Interviewer: The binder covers a surface made of several strands and their adjoining loops on a FeoA-like domain, from a ferrous iron transporter protein of Clostridia.

The target sequence is: MSHVFSLAKLKIGQIGEIVELKENGKTTIMSEKLGIAKGMSVIVLQQAVDWLVQIGSSQITLSKEMLNNIQVKEANI

The starting nanobody, numbered sequentially along its chain, is: QVQLQESGGGLVQAGGSLRLSCAASGSISSNYVWTWYRQAPGKQREWVATMLANGRTYYASSVEGRFTLSRDNAKNTVYLQMNSLKPEDTAVYYCNLLQDNVHYWGQGTQVTVSS

A model of the two together, with the target as the first chain:
Amino acid sequence: MSHVFSLAKLKIGQIGEIVELKENGKTTIMSEKLGIAKGMSVIVLQQAVDWLVQIGSSQITLSKEMLNNIQVKEANI
Amino acid sequence: QVQLQESGGGLVQAGGSLRLSCAASGSISSNYVWTWYRQAPGKQREWVATMLANGRTYYASSVEGRFTLSRDNAKNTVYLQMNSLKPEDTAVYYCNLLQDNVHYWGQGTQVTVSS
Repeated sequence: MSHVFSLAKLKIGQIGEIVELKENGKTTIMSEKLGIAKGMSVIVLQQAVDWLVQIGSSQITLSKEMLNNIQVKEANI
Repeated sequence: QVQLQESGGGLVQAGGSLRLSCAASGSISSNYVWTWYRQAPGKQREWVATMLANGRTYYASSVEGRFTLSRDNAKNTVYLQMNSLKPEDTAVYYCNLLQDNVHYWGQGTQVTVSS
């Protein structure tokens, strides 16, 4: 667990894997409506005001608050 | 399932151009992501460029304006046109295909830019 960190810390283009979603209403919406789940691969594509990320097979725009609710580890696939 | 083969690397003088190819064997899904990475000796892997299935492209700031992605869907191949090459572009270039939550990697192709 020494390499788990917030998605907000993942560098552009770096490959991550989702390990945990914080329990709250926003992560429920992310999991139920957007299909974001533990074990999915993540790539950061743009770091604008909201970030554009590839999660699994989908491109999703996330606010900084949403990024901080997603915990990842660096994937070396 | 899917195997990737990069080609097109080589030795070139600064200011020159190369075109890299990455060809996929096997099935490509309708919602894929092509990405090029590069790694120089002793350095961490660096993101270079990404192409989404809808054709949108994104580039690292260090290469934007000099490198261009394109594809040939009939050949399941992505291309990286590299112009105005600099010695700092010297690296092994790897293509990556993300589909169905799986990353596939090529073996890499060496690009060497001499001054």

Designer: All the structures and outcomes here come from computation, not measurement.

Interviewer: The starting design is our baseline. Does editing its CDR3, L to R at position 98, gain or lose affinity?

Designer: It loses a great deal of predicted affinity. L98 grazes the target's S41, I43, Q54 and G56, whereas arginine yields no reliable complex. A long, charged side chain probably fits poorly among these uncharged neighbours.

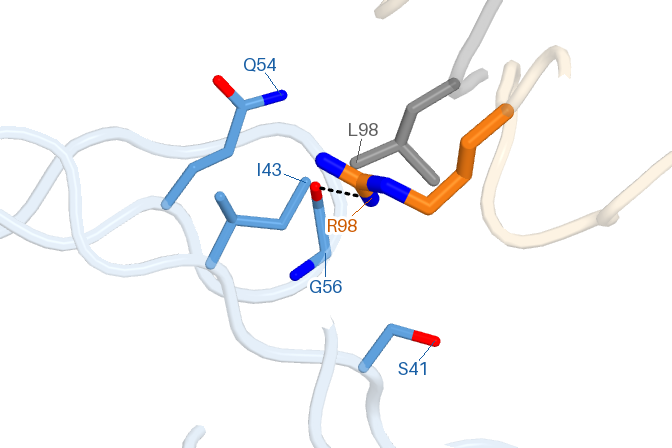
L to R at position 98 beside target S41, I43, Q54 and G56, with the old side chain gray, the new orange and the target's residues blue. Each close-up shows one of several predicted models, with close polar atoms joined by dashes; the text follows the consensus of the predictions, so the two can differ.

Interviewer: Does L to N at position 98 at least match the baseline?

Designer: No, it is predicted to fall far short. Asparagine still brushes target S41 and G56 but loses I43 and Q54. Leucine's nonpolar surface may matter more than its light contacts suggest.

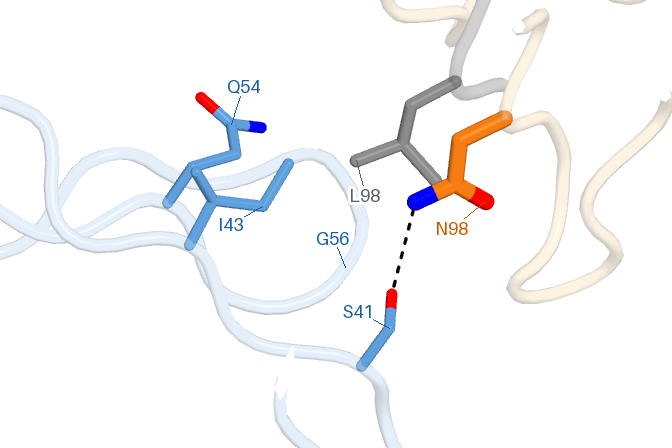
L to N at position 98, with target S41, I43, Q54 and G56.

Interviewer: In CDR2, is binding increased, decreased or unchanged by Y to I at position 58?

Designer: Decreased, in the prediction. Tyrosine lies against the target's L45, Q46 and L52. Isoleucine keeps L45 and Q46 but loses L52, probably for lack of reach.

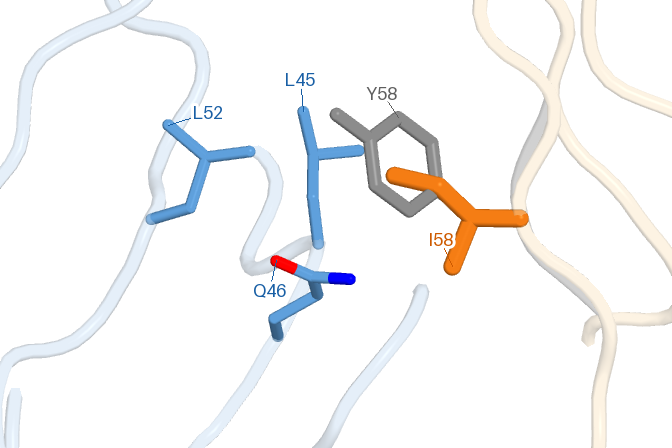
Y to I at position 58, with target L45, Q46 and L52.

Interviewer: Which way does binding move with N to Y at position 31, Y to V at 58 and N to D at 101?

Designer: Sharply downward in the model, with no dependable placement. In the baseline, CDR1's N31 rests on target S57, and CDR3's N101 touches M40 and hydrogen-bonds to the backbone of G39 and S41. Aspartate lacks asparagine's hydrogen-bond donor, but any of these edits could be responsible.

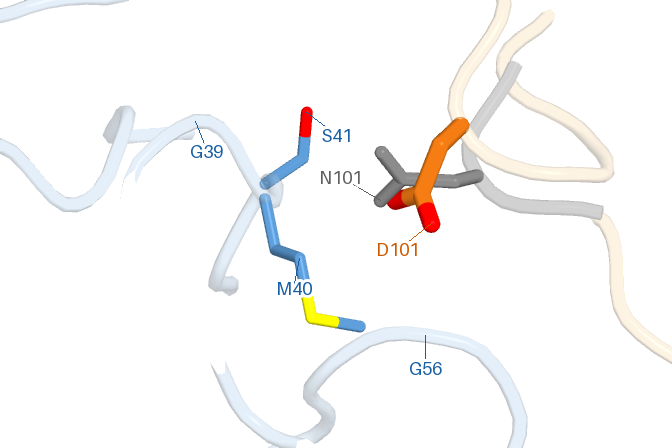
N to D at position 101, with target G39, M40, S41 and G56.

Interviewer: How does the bound state respond to A to P at position 53, Y to F at 58 and H to F at 103?

Designer: It is predicted to be strongly destabilised. In CDR3, H103 contacts target I15, I43 and I77 and hydrogen-bonds to S41. Phenylalanine cannot form that bond and touches only I15 and S41. F58 loses target L45, while CDR2's P53 merely skims Q59. New contacts from binder R45 and N101 apparently don't compensate.

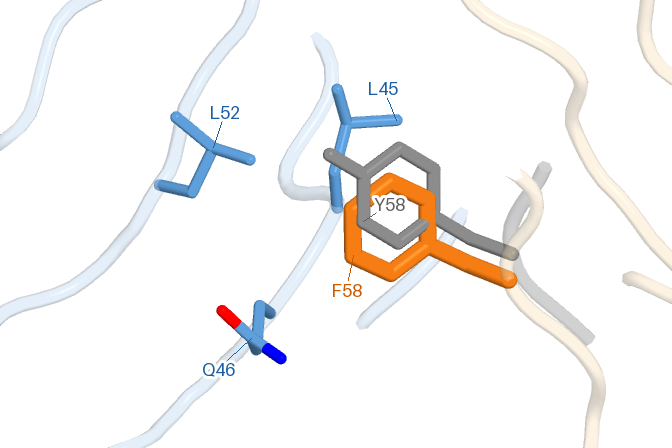
Y to F at position 58, with target L45, Q46 and L52.

Interviewer: Are Y to R at position 58, L to Y at 98 and N to S at 101 a step backward?

Designer: The prediction is more like standing still. Y98 nestles against target S41, I43 and Q54, hydrogen-bonding to the backbone of S41 and G56. R58 trades packing for a hydrogen bond to target L45's backbone, while S101 loses asparagine's bonds. Gains and losses may cancel, so the baseline stays.

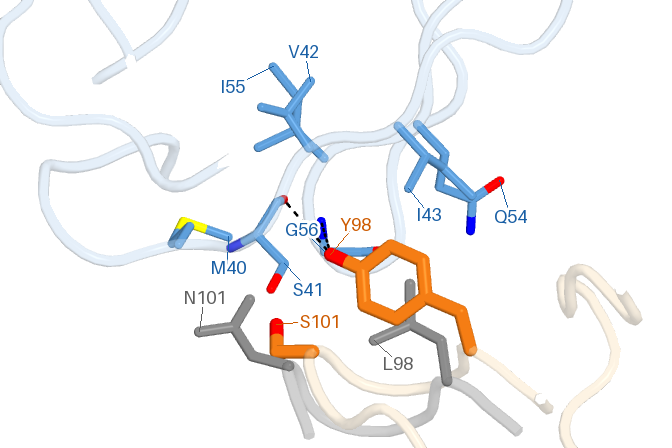
L to Y at position 98 and N to S at 101, with target residues including M40, S41, I43, Q54 and G56.

Interviewer: Do N to D at position 31, V to K at 102 and H to N at 103 gain or lose affinity?

Designer: They gain predicted affinity, and all carry into the new baseline. D31 still rests on target S57, and position 102, in CDR3, has no consistent contact before or after. N103 leaves histidine's site to touch target N76 and hydrogen-bond to A75's backbone. The binder's framework residues Y37 and R45 gain hydrogen bonds to N76, though Y37 and W105 lose target I15 and N101 loses its bond to G39. No edit can be credited alone.

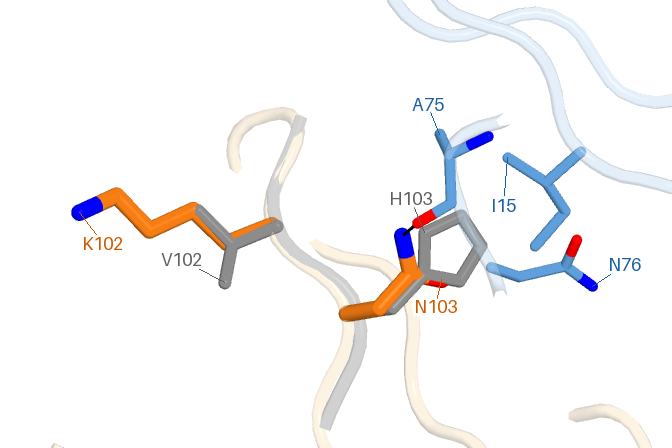
H to N at position 103 and V to K at 102, with target I15, A75 and N76 and the old binder laid onto the new pose.

Interviewer: Does N to Q at position 103 clear that bar?

Designer: Yes, it is predicted to surpass it and becomes the baseline. Glutamine leaves target A75 and N76 to lie against I15, and binder Y37 loses its bond to N76. The extra methylene may suit that hydrophobic residue well enough to outweigh the lost hydrogen bonds.

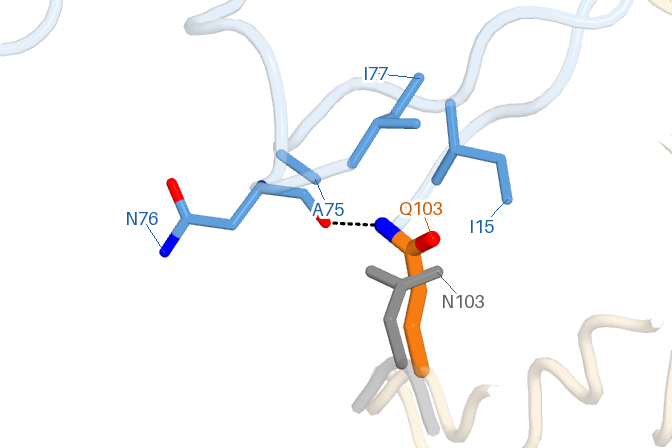
N to Q at position 103, with target I15, A75, N76 and I77.

Interviewer: How would you classify N to H at position 54, Y to R at 58 and L to P at 98?

Designer: Predicted binding is greatly decreased, and the placement is uncertain. In the baseline, CDR2's N54 hydrogen-bonds to target Q59, and L98 now sits against I15 and S41. Proline might distort CDR3, but N54's bond and Y58's packing are also at stake.

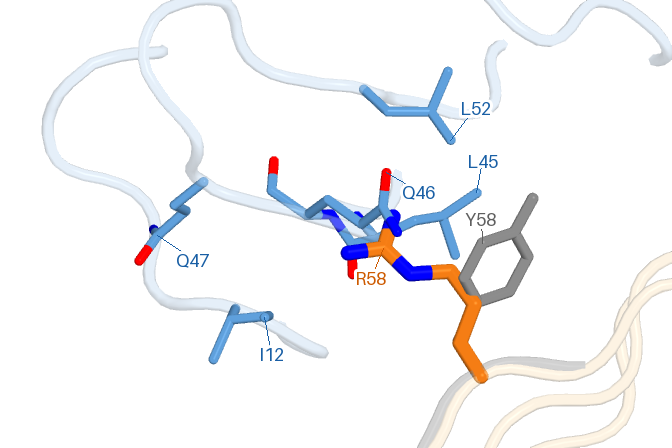
Y to R at position 58, with target residues including L45, Q46 and L52 and the variant laid onto the baseline's pose.

Interviewer: Where do V to K at position 33, N to L at 96 and N to Y at 101 take binding?

Designer: Far downward in the prediction, with no trustworthy complex. CDR1's V33 grazes target I43 and Q54, and CDR3's N96 grazes I15. Lysine may put charge beside I43, and tyrosine may disrupt N101's bond to S41's backbone.

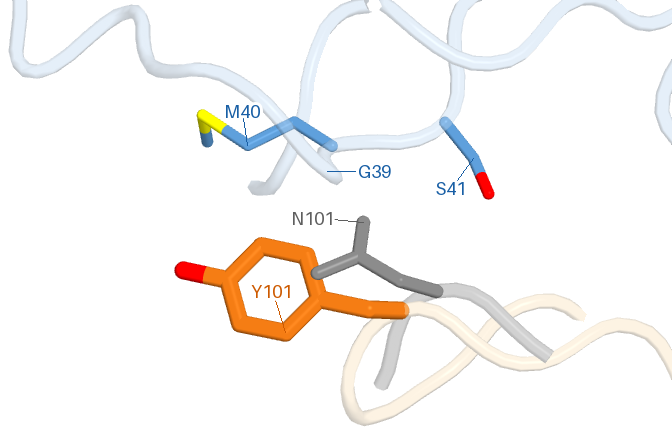
N to Y at position 101, with target G39, M40 and S41.

Interviewer: What happens to the bound state with Y to V at position 58, N to S at 101 and Q to W at 103?

Designer: The model has it severely destabilised, with no clear arrangement. Valine and serine shorten side chains that reach target L52 and M40, while tryptophan may be too bulky beside I15.

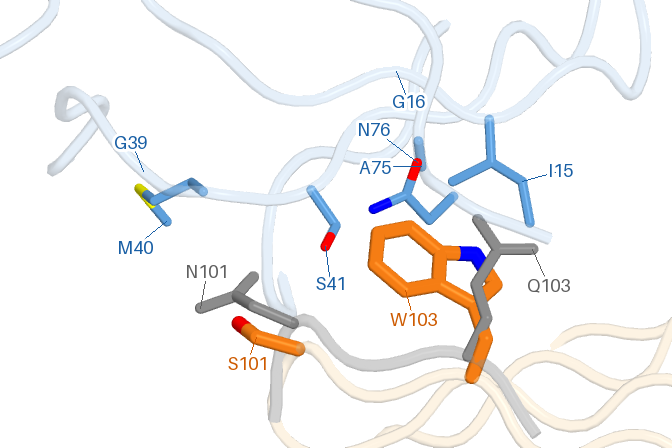
Q to W at position 103 and N to S at 101, with target residues including I15, M40 and S41.

Interviewer: Would V to M at position 33, L to R at 52 and K to R at 102 be a setback?

Designer: Yes, predicted binding worsens greatly, and no convincing complex emerges. The binder's L52, in CDR2, lies against target L45, Q54 and Q59, where charge may be unwelcome. V33 and K102 touch the target only lightly, but their edits could also contribute.

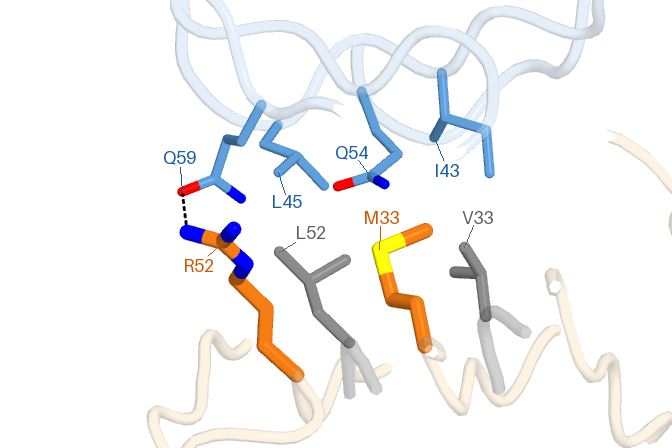
L to R at position 52 and V to M at 33, with target I43, L45, Q54 and Q59.

Interviewer: Is L to F at position 98 a gain or a loss?

Designer: A large predicted loss. Phenylalanine keeps leucine's contacts with target I15 and S41, and binder N101 even gains hydrogen bonds to G39 and S41. The contacts don't explain this result.

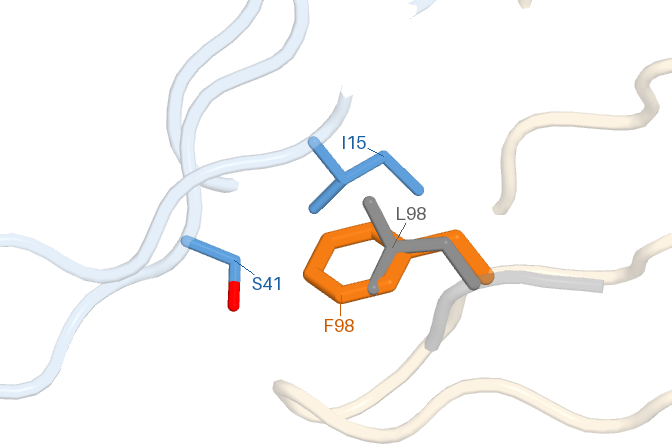
L to F at position 98, with target I15 and S41.

Interviewer: Do L to Y at position 52, Y to A at 58 and L to I at 98 measure up to the baseline?

Designer: No, they are predicted to fall far below it, without a reliable placement. Alanine removes the ring covering target L45, Q46 and L52. The other edits reshape side chains beside target L45 and I15, so blame can't be assigned.

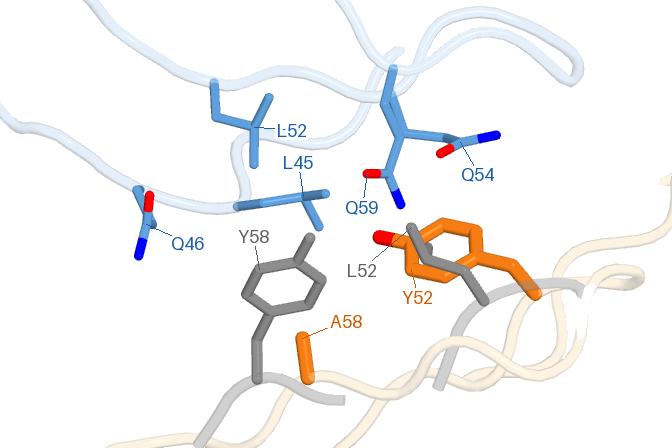
L to Y at position 52 and Y to A at 58, with target L45, Q46, L52, Q54 and Q59.

Interviewer: Do T to E at position 35, N to W at 101 and K to S at 102 increase binding, decrease it or leave it unchanged?

Designer: Modelled binding is much decreased, and the binder's position is unresolved. CDR1's T35 brushes target I43, a poor partner for glutamate's charge. Tryptophan may crowd M40 and S41, while serine replaces a lysine that only skims S41.

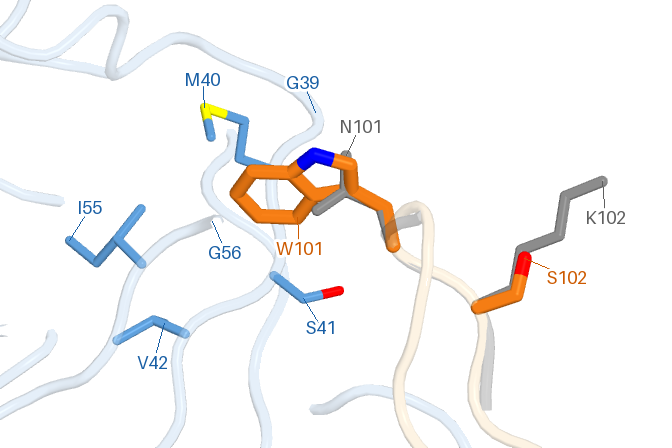
N to W at position 101 and K to S at 102, with target residues including G39, M40 and S41 and the variant laid onto the baseline's pose.

Interviewer: In what direction does Y to P at position 58 move binding?

Designer: Steeply downward, by prediction. Proline keeps target L45 but loses Q46 and L52. It covers less surface and may also strain the binder's backbone.

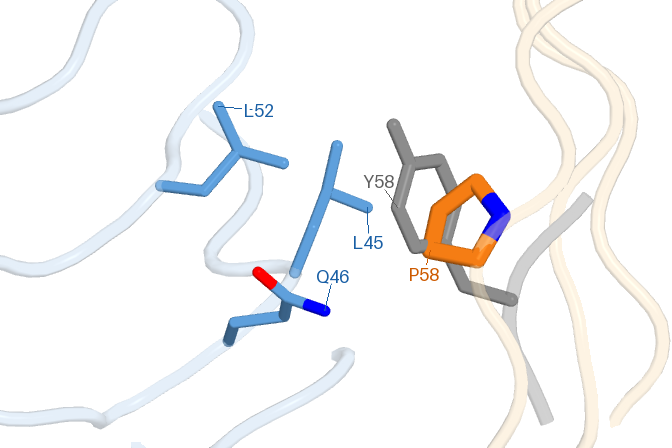
Y to P at position 58, with target L45, Q46 and L52.

Interviewer: How does N to G at position 96 affect the bound state?

Designer: It is heavily destabilised in the model. Glycine loses asparagine's light touch on target I15, and the binder shifts. Despite new packing on target I15, I43 and I77, binder Y37 loses its bond to G13, W47 loses I12, and binder L52 loses Q59. N96 may help hold the binder's shape.

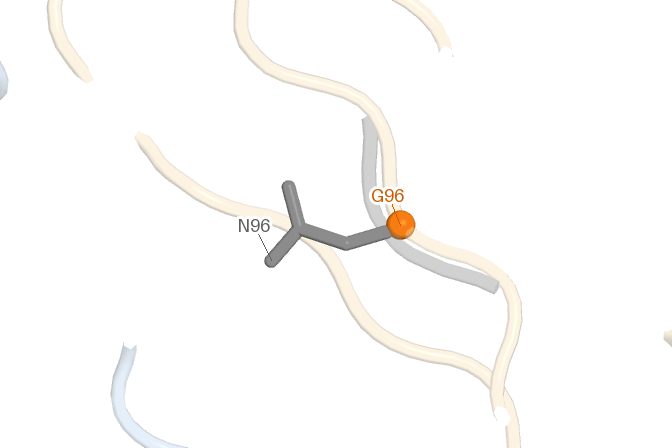
N to G at position 96, with the old binder laid onto the new pose and no target residue close enough to draw.

Interviewer: Which design comes out best overall?

Designer: The baseline from round eight, carrying N to D at position 31, V to K at 102 and H to Q at 103. Its predicted binding is far better than the start's, with a confidently modelled interface.

Its sequence is: QVQLQESGGGLVQAGGSLRLSCAASGSISSDYVWTWYRQAPGKQREWVATMLANGRTYYASSVEGRFTLSRDNAKNTVYLQMNSLKPEDTAVYYCNLLQDNKQYWGQGTQVTVSS

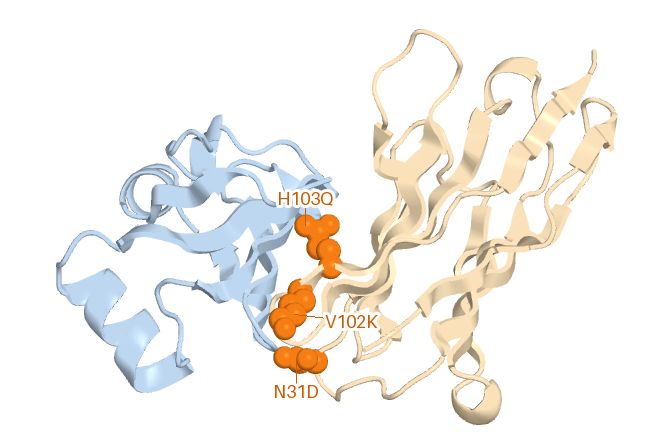
The final complex, target pale blue and binder pale orange, with side chains that differ from the start as orange spheres.

Interviewer: What does this target want from a binder?

Designer: The predictions favor tyrosine at binder position 58 to cover target L45, Q46 and L52, with leucine at 52 alongside. In CDR3 they favor leucine at 98 and glutamine at 103 against target I15, and asparagine at 96. N101 and N54 supply polar side chains for hydrogen bonds to target S41's backbone and Q59, though neither is edited alone. The unedited framework contributes too: Y37 bonds to target G13, W47 covers I12 and G13, and R45 and W105 meet I77.

The predictions argue against isoleucine or proline at 58, arginine, asparagine or phenylalanine at 98, and glycine at 96. Bulky aromatics at 101 or 103 also fare poorly, but only appear in combinations. Here, well-fitted packing seems to count for more than extra hydrogen bonds.